# Recognition of a DUF3144 domain-containing protein by a helical minibinder

A cysteine sits among leucine and isoleucine side chains on a helix near the C-terminus of the target, a bacterial DUF3144 domain-containing protein. An 84-residue minibinder is modelled against this helix and its surroundings. All structures and binding outcomes described here come from computation, not measurement.

Target sequence: MAEIIQFNQYLGKTANTSDDVMSLSKTDIHKVEKIRDSIETALETFAISENMPLTVAMAAGRYAAMRMFQLQGRAETMAFMNECIVTAELCDDISKQLDEDA

Starting binder sequence: GLSPELRARLERHLPKIRAEAKADIREIYARNKTKASKRAALFRYIRKFNDRRSLLFKRLSPEDANEVFAAFLEVLREVLREVQ

Predicted complex (target, then binder):
Amino acid sequence: MAEIIQFNQYLGKTANTSDDVMSLSKTDIHKVEKIRDSIETALETFAISENMPLTVAMAAGRYAAMRMFQLQGRAETMAFMNECIVTAELCDDISKQLDEDA
Amino acid sequence: GLSPELRARLERHLPKIRAEAKADIREIYARNKTKASKRAALFRYIRKFNDRRSLLFKRLSPEDANEVFAAFLEVLREVLREVQ
Repeated sequence: MAEIIQFNQYLGKTANTSDDVMSLSKTDIHKVEKIRDSIETALETFAISENMPLTVAMAAGRYAAMRMFQLQGRAETMAFMNECIVTAELCDDISKQLDEDA
Repeated sequence: GLSPELRARLERHLPKIRAEAKADIREIYARNKTKASKRAALFRYIRKFNDRRSLLFKRLSPEDANEVFAAFLEVLREVLREVQ
């Protein structure tokens, strides 16, 4: 992902590591990964303890859509939701491919 | 879609991304012997690209970010077909 470094030049980024395709600050990436892991652990804990995994998943999804709108507005929220759809399609493709094993 | 400059930059870096994905996915397949464990490990691997998306919001238009992300996922699809 070297393009991430180049993209920063268009948007006035503060990071300046041009050689690393993952040049987004390693500290920032690590922090994002820890936040994701913490949130997913908490959601799974609720899903198990309440035995309501779908309810928890849907609550988290609605929170994400509404909070993204508050923070970033409509266009960014729609882009993020589209990425979630594309990710779900990839997950489905992976599952089918593993089941089909030619 | 992407500006010609941005597309050219992305295309210059896709071969490296593909090579890294190929090595990583082969490692996943070597370390995970059941279909269930392979699926779980591949889902975790996909999150690696998703994690970076939140940082890209600061840098790209929504349309550009979607196209870049779609290109990364397409590389993953191609690698998955190849290592099968």

The cysteine is target C91. In the starting model, binder helix 2 covers it along with target L90, I94 and L98, and also meets target R36 and E40. Helix 3 lies alongside, against target E83 and V86. Each trial is made from and compared with the reference, the best design so far. Residues belong to the binder unless marked as the target's.

## Trial 1: K38E and L80S

Together, K38E and L80S give a much poorer predicted binder, so the starting design remains the reference. K38 in helix 2 rests against target L98, and L80 in helix 3 against target I94. Glutamate and serine only graze these partners. Reduced nonpolar coverage is a likely cause, though the two effects cannot be separated.

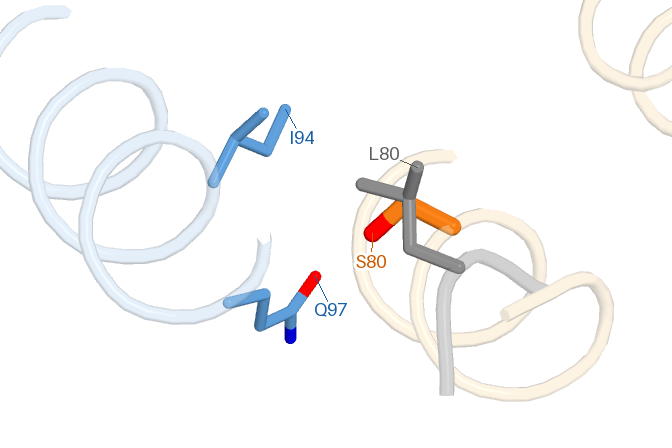
L80S near target I94 and Q97, with the old side chain gray, the new one orange and target residues blue. Throughout, dashed lines are the polar contacts of just the one model drawn; a bond that most other predictions lack is treated as absent in the text.

## Trial 2: R9Y and L73R

R9Y with L73R is predicted to boost binding, and the pair enters the reference. In helix 1, R9 has no lasting partner, whereas tyrosine lies against target Y10 and L11 and hydrogen-bonds to the former's backbone. In helix 3, R73 keeps the leucine's contact with target V86, reaches target L90 and forms salt bridges with target E89 and D93. The binder also shifts, and either substitution could supply the gain.

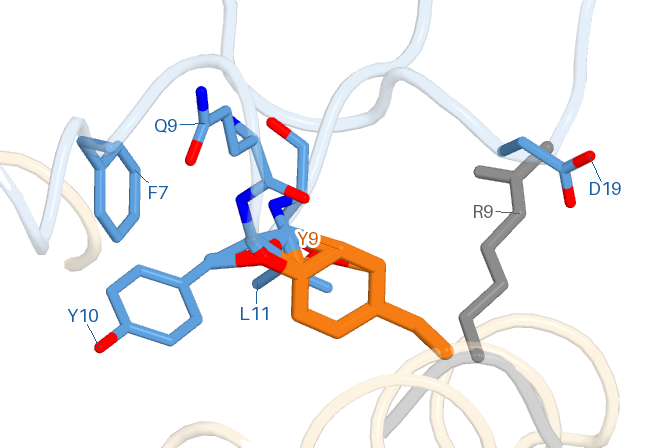
R9Y near target F7, Y10, L11 and D19, with the old binder laid onto the new pose.

## Trial 3: R73Y

R73Y leaves computed binding about level and is not kept. In a shifted pose, tyrosine still touches target V86 and L90 but trades the salt bridges for a hydrogen bond to target T87. A positive charge here therefore seems dispensable when other contacts are available.

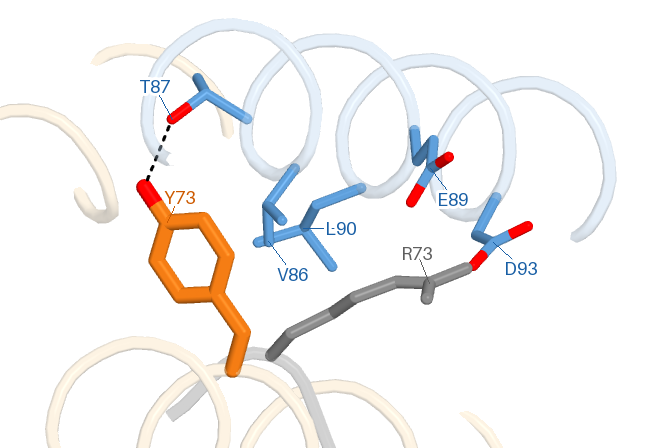
R73Y among target V86, T87, E89, L90 and D93.

## Trial 4: F43L

With F43L the modelled interface deteriorates, and phenylalanine stays. Its ring, on helix 2, spans target C91 and I94, while leucine reaches only the cysteine. Both side chains are hydrophobic, so this single substitution suggests that size and shape matter too.

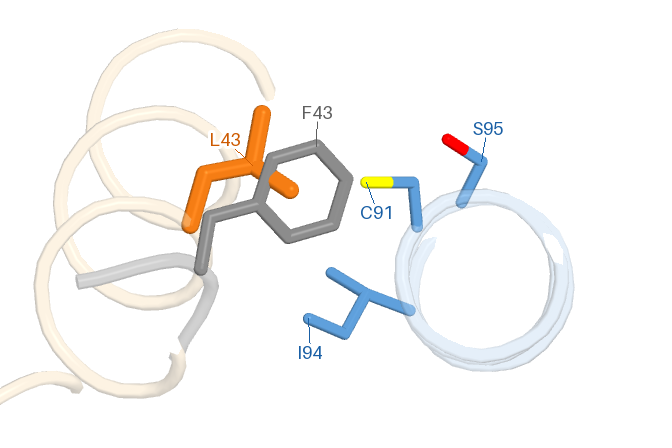
F43L beside target C91, I94 and S95.

## Trial 5: E20S, R47L, L55A and R77E

Combining E20S, R47L, L55A and R77E sends computed binding sharply down, and the reference stands. R47L removes a salt bridge to target E40, and R77E replaces one to target D93 with a pairing of like charges. Alanine at 55 retains target L24 but loses target V32. Position 20 has no stable contact either way. Poorer charge matching and thinner packing may both contribute.

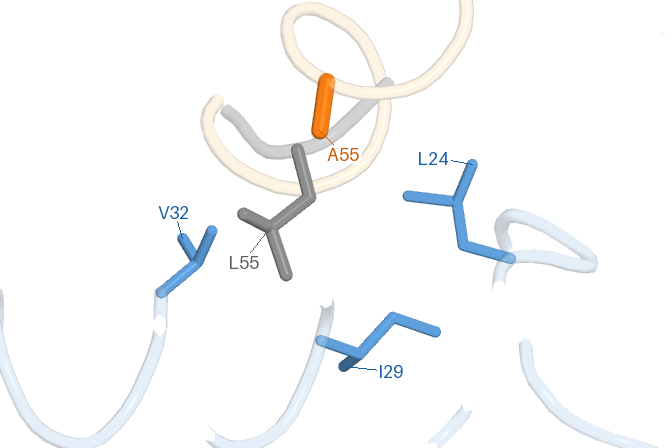
L55A beside target L24, I29 and V32.

## Trial 6: H13S

H13S makes little difference to predicted binding, and the reference keeps histidine. This helix 1 residue only brushes target Y10, and serine finds no regular partner, so there appears to be little at stake in this pose.

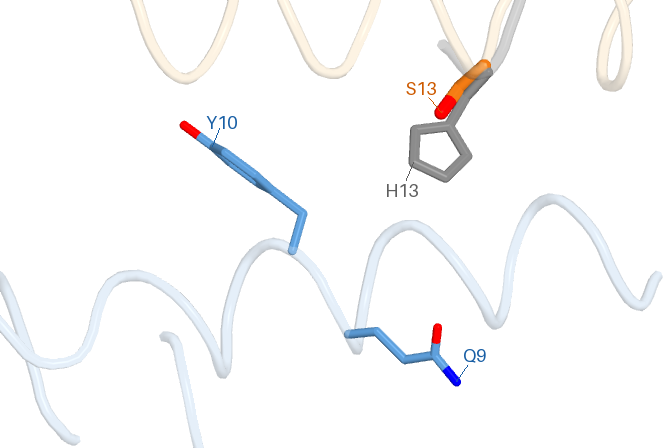
H13S near target Q9 and Y10.

## Trial 7: K16V, K35P, F43I and L56V

The set K16V, K35P, F43I and L56V is predicted to diminish binding greatly and is dropped. Proline at 35 gives up a salt bridge to target D99 and most of the contact with target L98. Isoleucine at 43 misses target I94, as leucine does, and valine at 56 loses target M22. Position 16 stays out of contact. The binder shifts, plausibly because helix 2 loses support at several points.

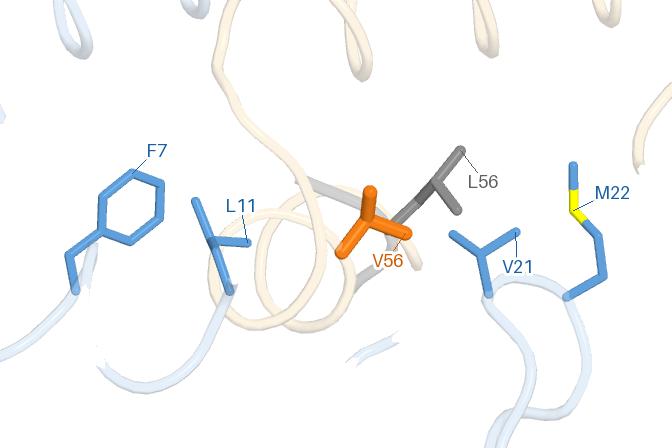
L56V near target F7, L11, V21 and M22.

## Trial 8: Y9Q, L55I, K58Q and F72W

Y9Q, L55I, K58Q and F72W yield a better predicted binder, which becomes the reference. As the pose changes, glutamine at 9 leaves the tyrosine's partners and hydrogen-bonds to the loop backbone at target D19, V21 and M22. An amide suits exposed backbone because it both donates and accepts hydrogen bonds.

Isoleucine at 55 keeps target L24 and V32 and adds target D28 and I29. Q58 gains contact with target L11, while position 72 has no consistent partner before or after. No one substitution can be given the credit.

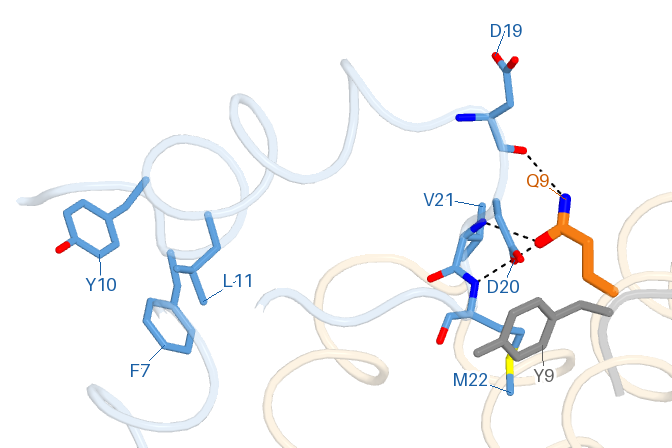
Y9Q with target Y10, L11, D19, D20, V21 and M22.

## Trial 9: I46Y

Computed binding falls steeply with I46Y, which is rejected. Isoleucine in helix 2 nestles against target L90, C91 and I94, whereas tyrosine contacts target T87 and L90. Nearby, N50 and R53 lose their hydrogen bonds to target T87. The long, polar-tipped ring probably fits this nonpolar patch poorly and disturbs its neighbours.

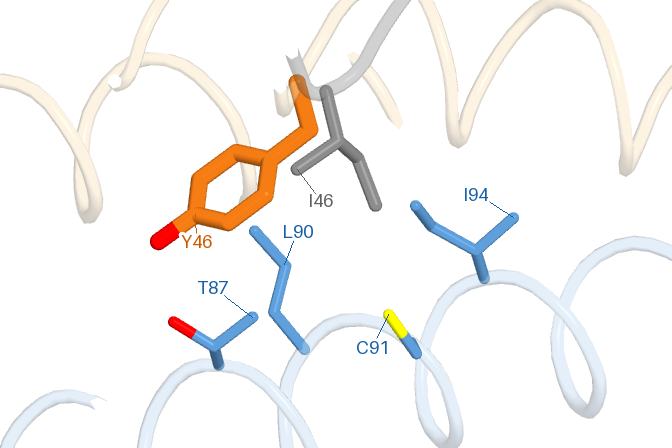
I46Y beside target T87, L90, C91 and I94.

## Trial 10: N50A, S54L, L76E and R77M

The modelled interface deteriorates under N50A, S54L, L76E and R77M, so none is retained. Alanine cannot make the hydrogen bond from N50 to target T87, and glutamate at 76 loses target L90. Methionine at 77 touches that leucine but forfeits the salt bridge to target D93. Position 54 only skims target V32 in either form. The losses apparently outweigh the new packing.

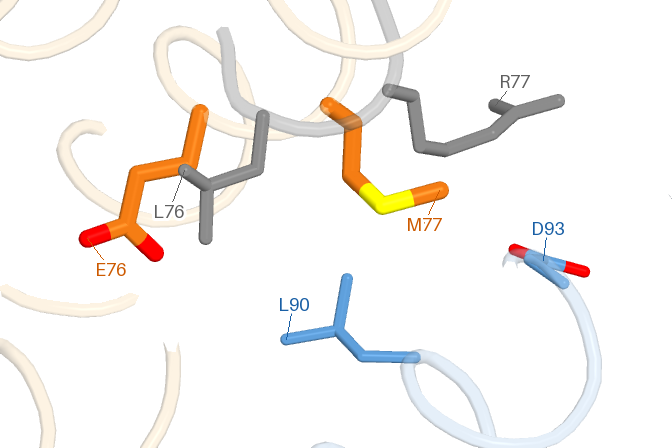
R77M and L76E near target L90 and D93.

## Trial 11: D51E and L76I

D51E plus L76I makes a poorer predicted binder, leaving the reference unchanged. Glutamate at 51 still touches target R36 but lacks the aspartate's salt bridge to it and its contact with target V32. Isoleucine at 76 loses target L90, and I46 parts from target C91 and I94. Even conservative substitutions seem able to unsettle packing elsewhere.

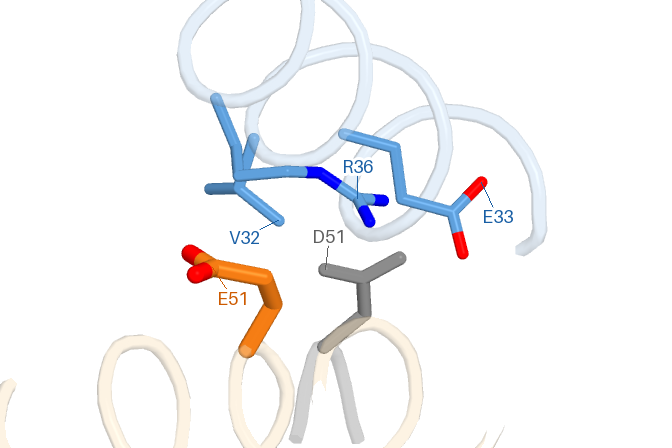
D51E beside target V32, E33 and R36.

## Trial 12: L10F, N50W, R53V and R73P

With L10F, N50W, R53V and R73P, computed binding goes down, and the set is discarded. F10 makes fuller contact with target M22, and W50 preserves a hydrogen bond to target T87. However, V53 loses the salt bridge to target E83, and P73 those to target E89 and D93. Since trial 3 tolerates the latter loss, the change at 53 or proline strain in helix 3 may matter more.

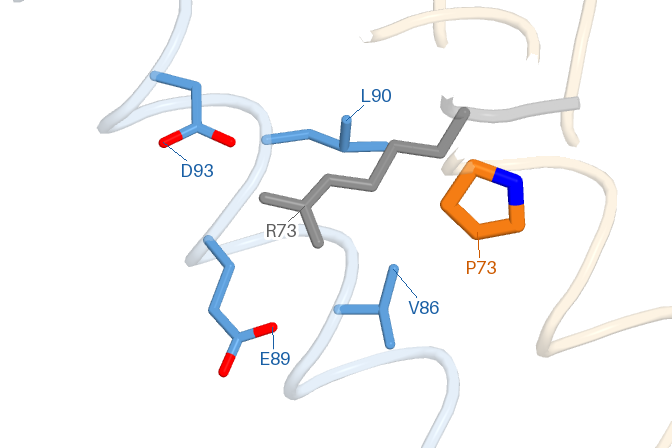
R73P near target V86, E89, L90 and D93.

## Trial 13: R39K and R73Q

Predicted binding holds roughly steady with R39K and R73Q, and both arginines stay. Lysine at 39 exchanges contact with target L98 for target S95 and a salt bridge to target D99. Glutamine at 73 rests on target V86 without salt bridges. Charge at 73 again looks optional, although the lysine could be compensating.

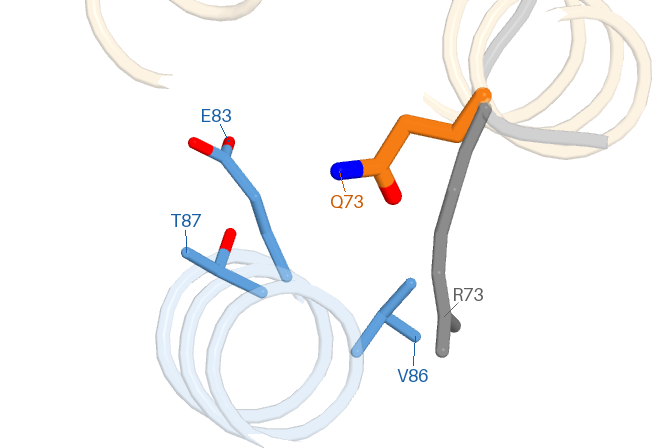
R73Q near target E83, V86 and T87, with the old binder laid onto the new pose.

## Trial 14: H13S

On the present reference, H13S improves the modelled interface and is carried forward. Histidine here hydrogen-bonds to target D20 and also touches target M22 and S23, while serine merely grazes the methionine. These losses do not explain the gain. The smaller residue may let others settle, as Q9 now meets target M22, D51 lies against target R36 and R53 reaches target F80. The contrast with trial 6 shows how a substitution's predicted effect can depend on its background.

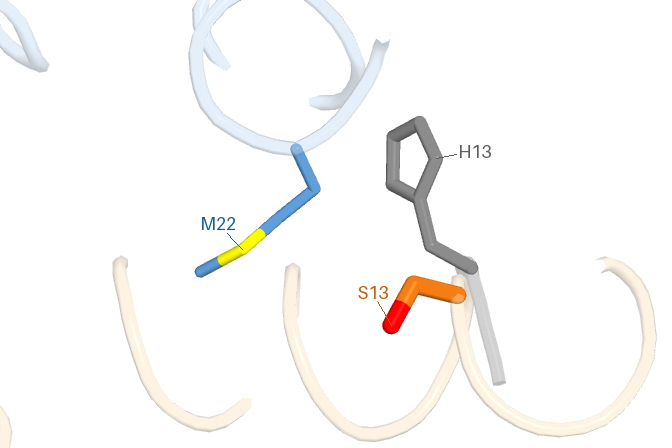
H13S beside target M22, with the old binder laid onto the new pose.

## Trial 15: L6M, D51Q, R52W and Q84L

L6M, D51Q, R52W and Q84L produce a far poorer predicted binder and are not adopted. Glutamine at 51 keeps its packing but cannot form the salt bridge to target R36. W52 adds target F7, N8 and L11, L84 engages target I94 and Q97, and position 6 remains marginal. The lost charge pair or the accompanying shift in pose may outweigh the added contacts.

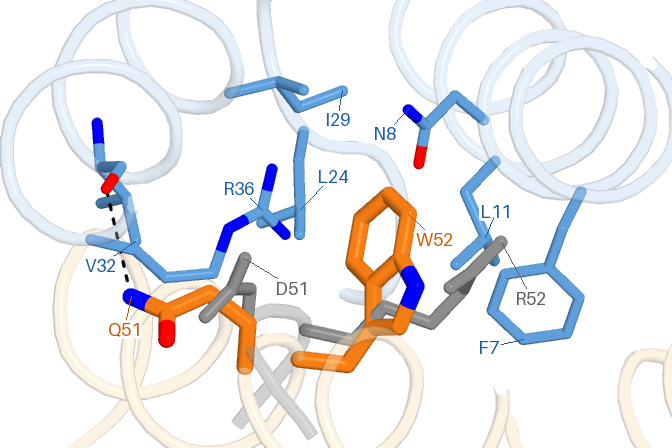
D51Q and R52W with target F7, N8, L11, L24, V32 and R36.

## Trial 16: N32H and R59K

N32H with R59K has no clear effect on computed binding, so the reference stands. Loop position 32 makes no lasting contact in either form. Lysine at 59 stays against target V21 but loses the arginine's salt bridge to target D28 and its hydrogen bonds to the backbone of target D20, V21 and S23. The contacts do not explain why this costs so little.

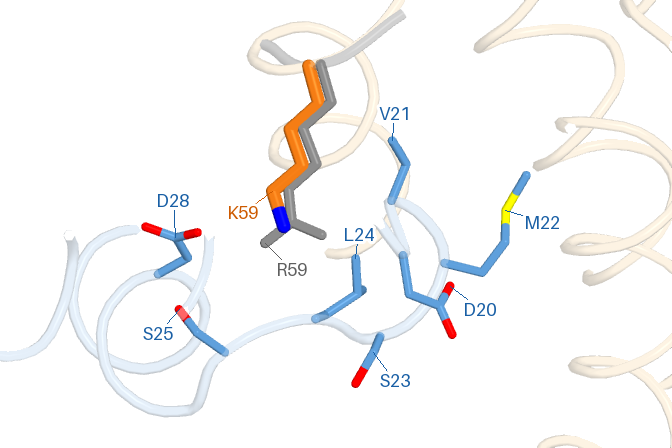
R59K beside target D20, V21, M22, S23 and D28.

## Trial 17: L80F

L80F is about neutral for predicted binding, and leucine is kept. Both side chains cover target L90 and I94, and a new backbone hydrogen bond from F80 to target Q97 brings no evident benefit. Taken with trial 1, this suggests that nonpolar coverage matters more here than exact shape.

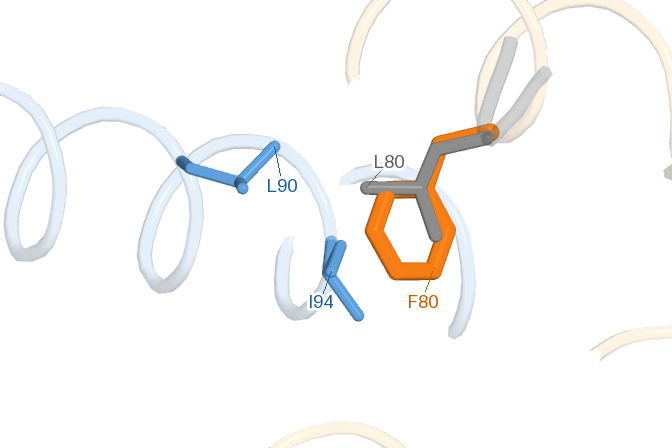
L80F against target L90 and I94.

## Trial 18: Q9I

Q9I is predicted to diminish binding, so glutamine remains. Both residues touch target M22, but only glutamine can hydrogen-bond through its side chain to the loop backbone, in this reference at target T17. Tyrosine at 9 also bonds to target backbone in trial 2, which supports the inference that such a polar link is useful.

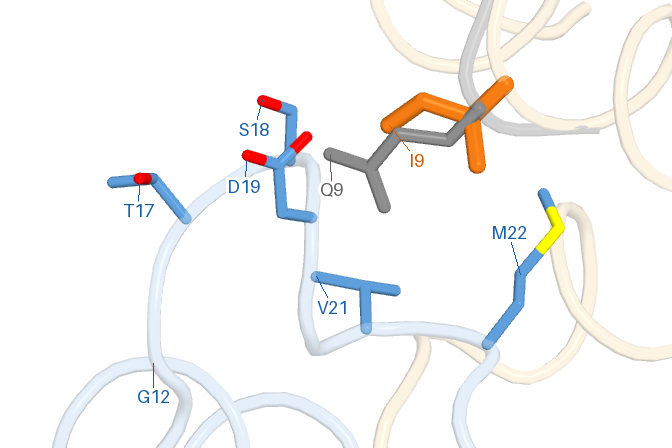
Q9I near target T17, S18, D19, V21 and M22.

## Trial 19: S13A, R39L, R47A and D51E

With S13A, R39L, R47A and D51E, the modelled interface deteriorates severely, and the reference is retained. A13 settles against target M22, L39 adds target I94 and S95, and E51 this time keeps the salt bridge to target R36. However, A47 loses the bridge to target E40, and F43 slips off target I94. Removal of R47 also accompanies the steep decline in trial 5, making it a plausible cause that neither trial isolates.

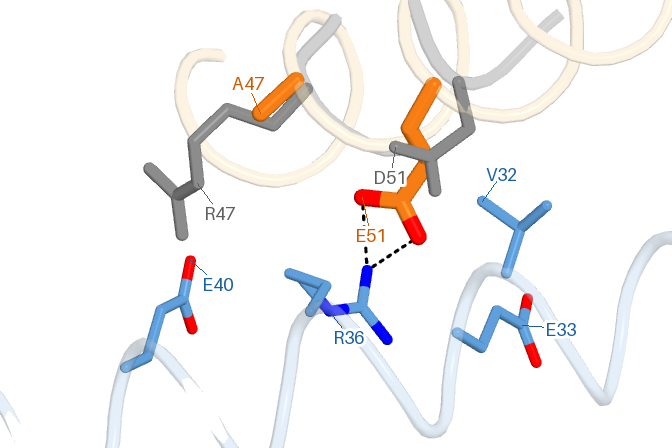
D51E and R47A beside target V32, E33, R36 and E40.

## What this target wants from a binder

The best design is the reference from trial 14, a far better predicted binder than the start, with a confidently modelled interface. It carries R9Q, H13S, L55I, K58Q, F72W and L73R.

Final binder sequence: GLSPELRAQLERSLPKIRAEAKADIREIYARNKTKASKRAALFRYIRKFNDRRSILFQRLSPEDANEVFAAWREVLREVLREVQ

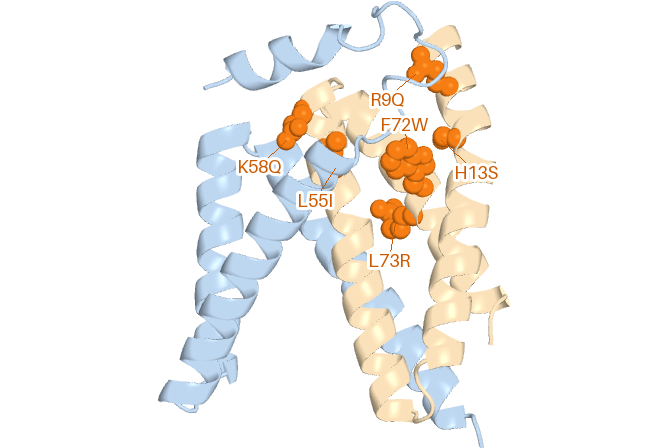
The final complex, with the target pale blue, the binder pale orange and side chains that differ from the start as orange spheres.

The predictions favor closely fitted nonpolar cover over target L90, C91 and I94. The clearest evidence supports phenylalanine at 43 and isoleucine at 46, while 80 accepts leucine or phenylalanine. Beside them, the long side chains of K35, K38 and R39 cover target L98. Toward the other end of the interface, I55 rests on target L24, I29 and V32, and W72 comes to lie on target M22 and L24.

Among polar residues, the predictions favor glutamine at 9 to bond with the target's loop backbone, and a small serine at 13 in that setting. Evidence from combined substitutions also supports arginine at 47 opposite target E40, aspartate at 51 opposite target R36, a hydrogen-bonding residue at 50 for target T87 and arginine at 53 near target E83. Positions 59 and 73 are more forgiving.

The models argue against a smaller side chain at 43, tyrosine at 46 and a purely nonpolar residue at 9. With less certainty, they discourage helix prolines, an acid facing target D93 and giving up the charge pairs with target R36 and E40, even for extra hydrophobic contact.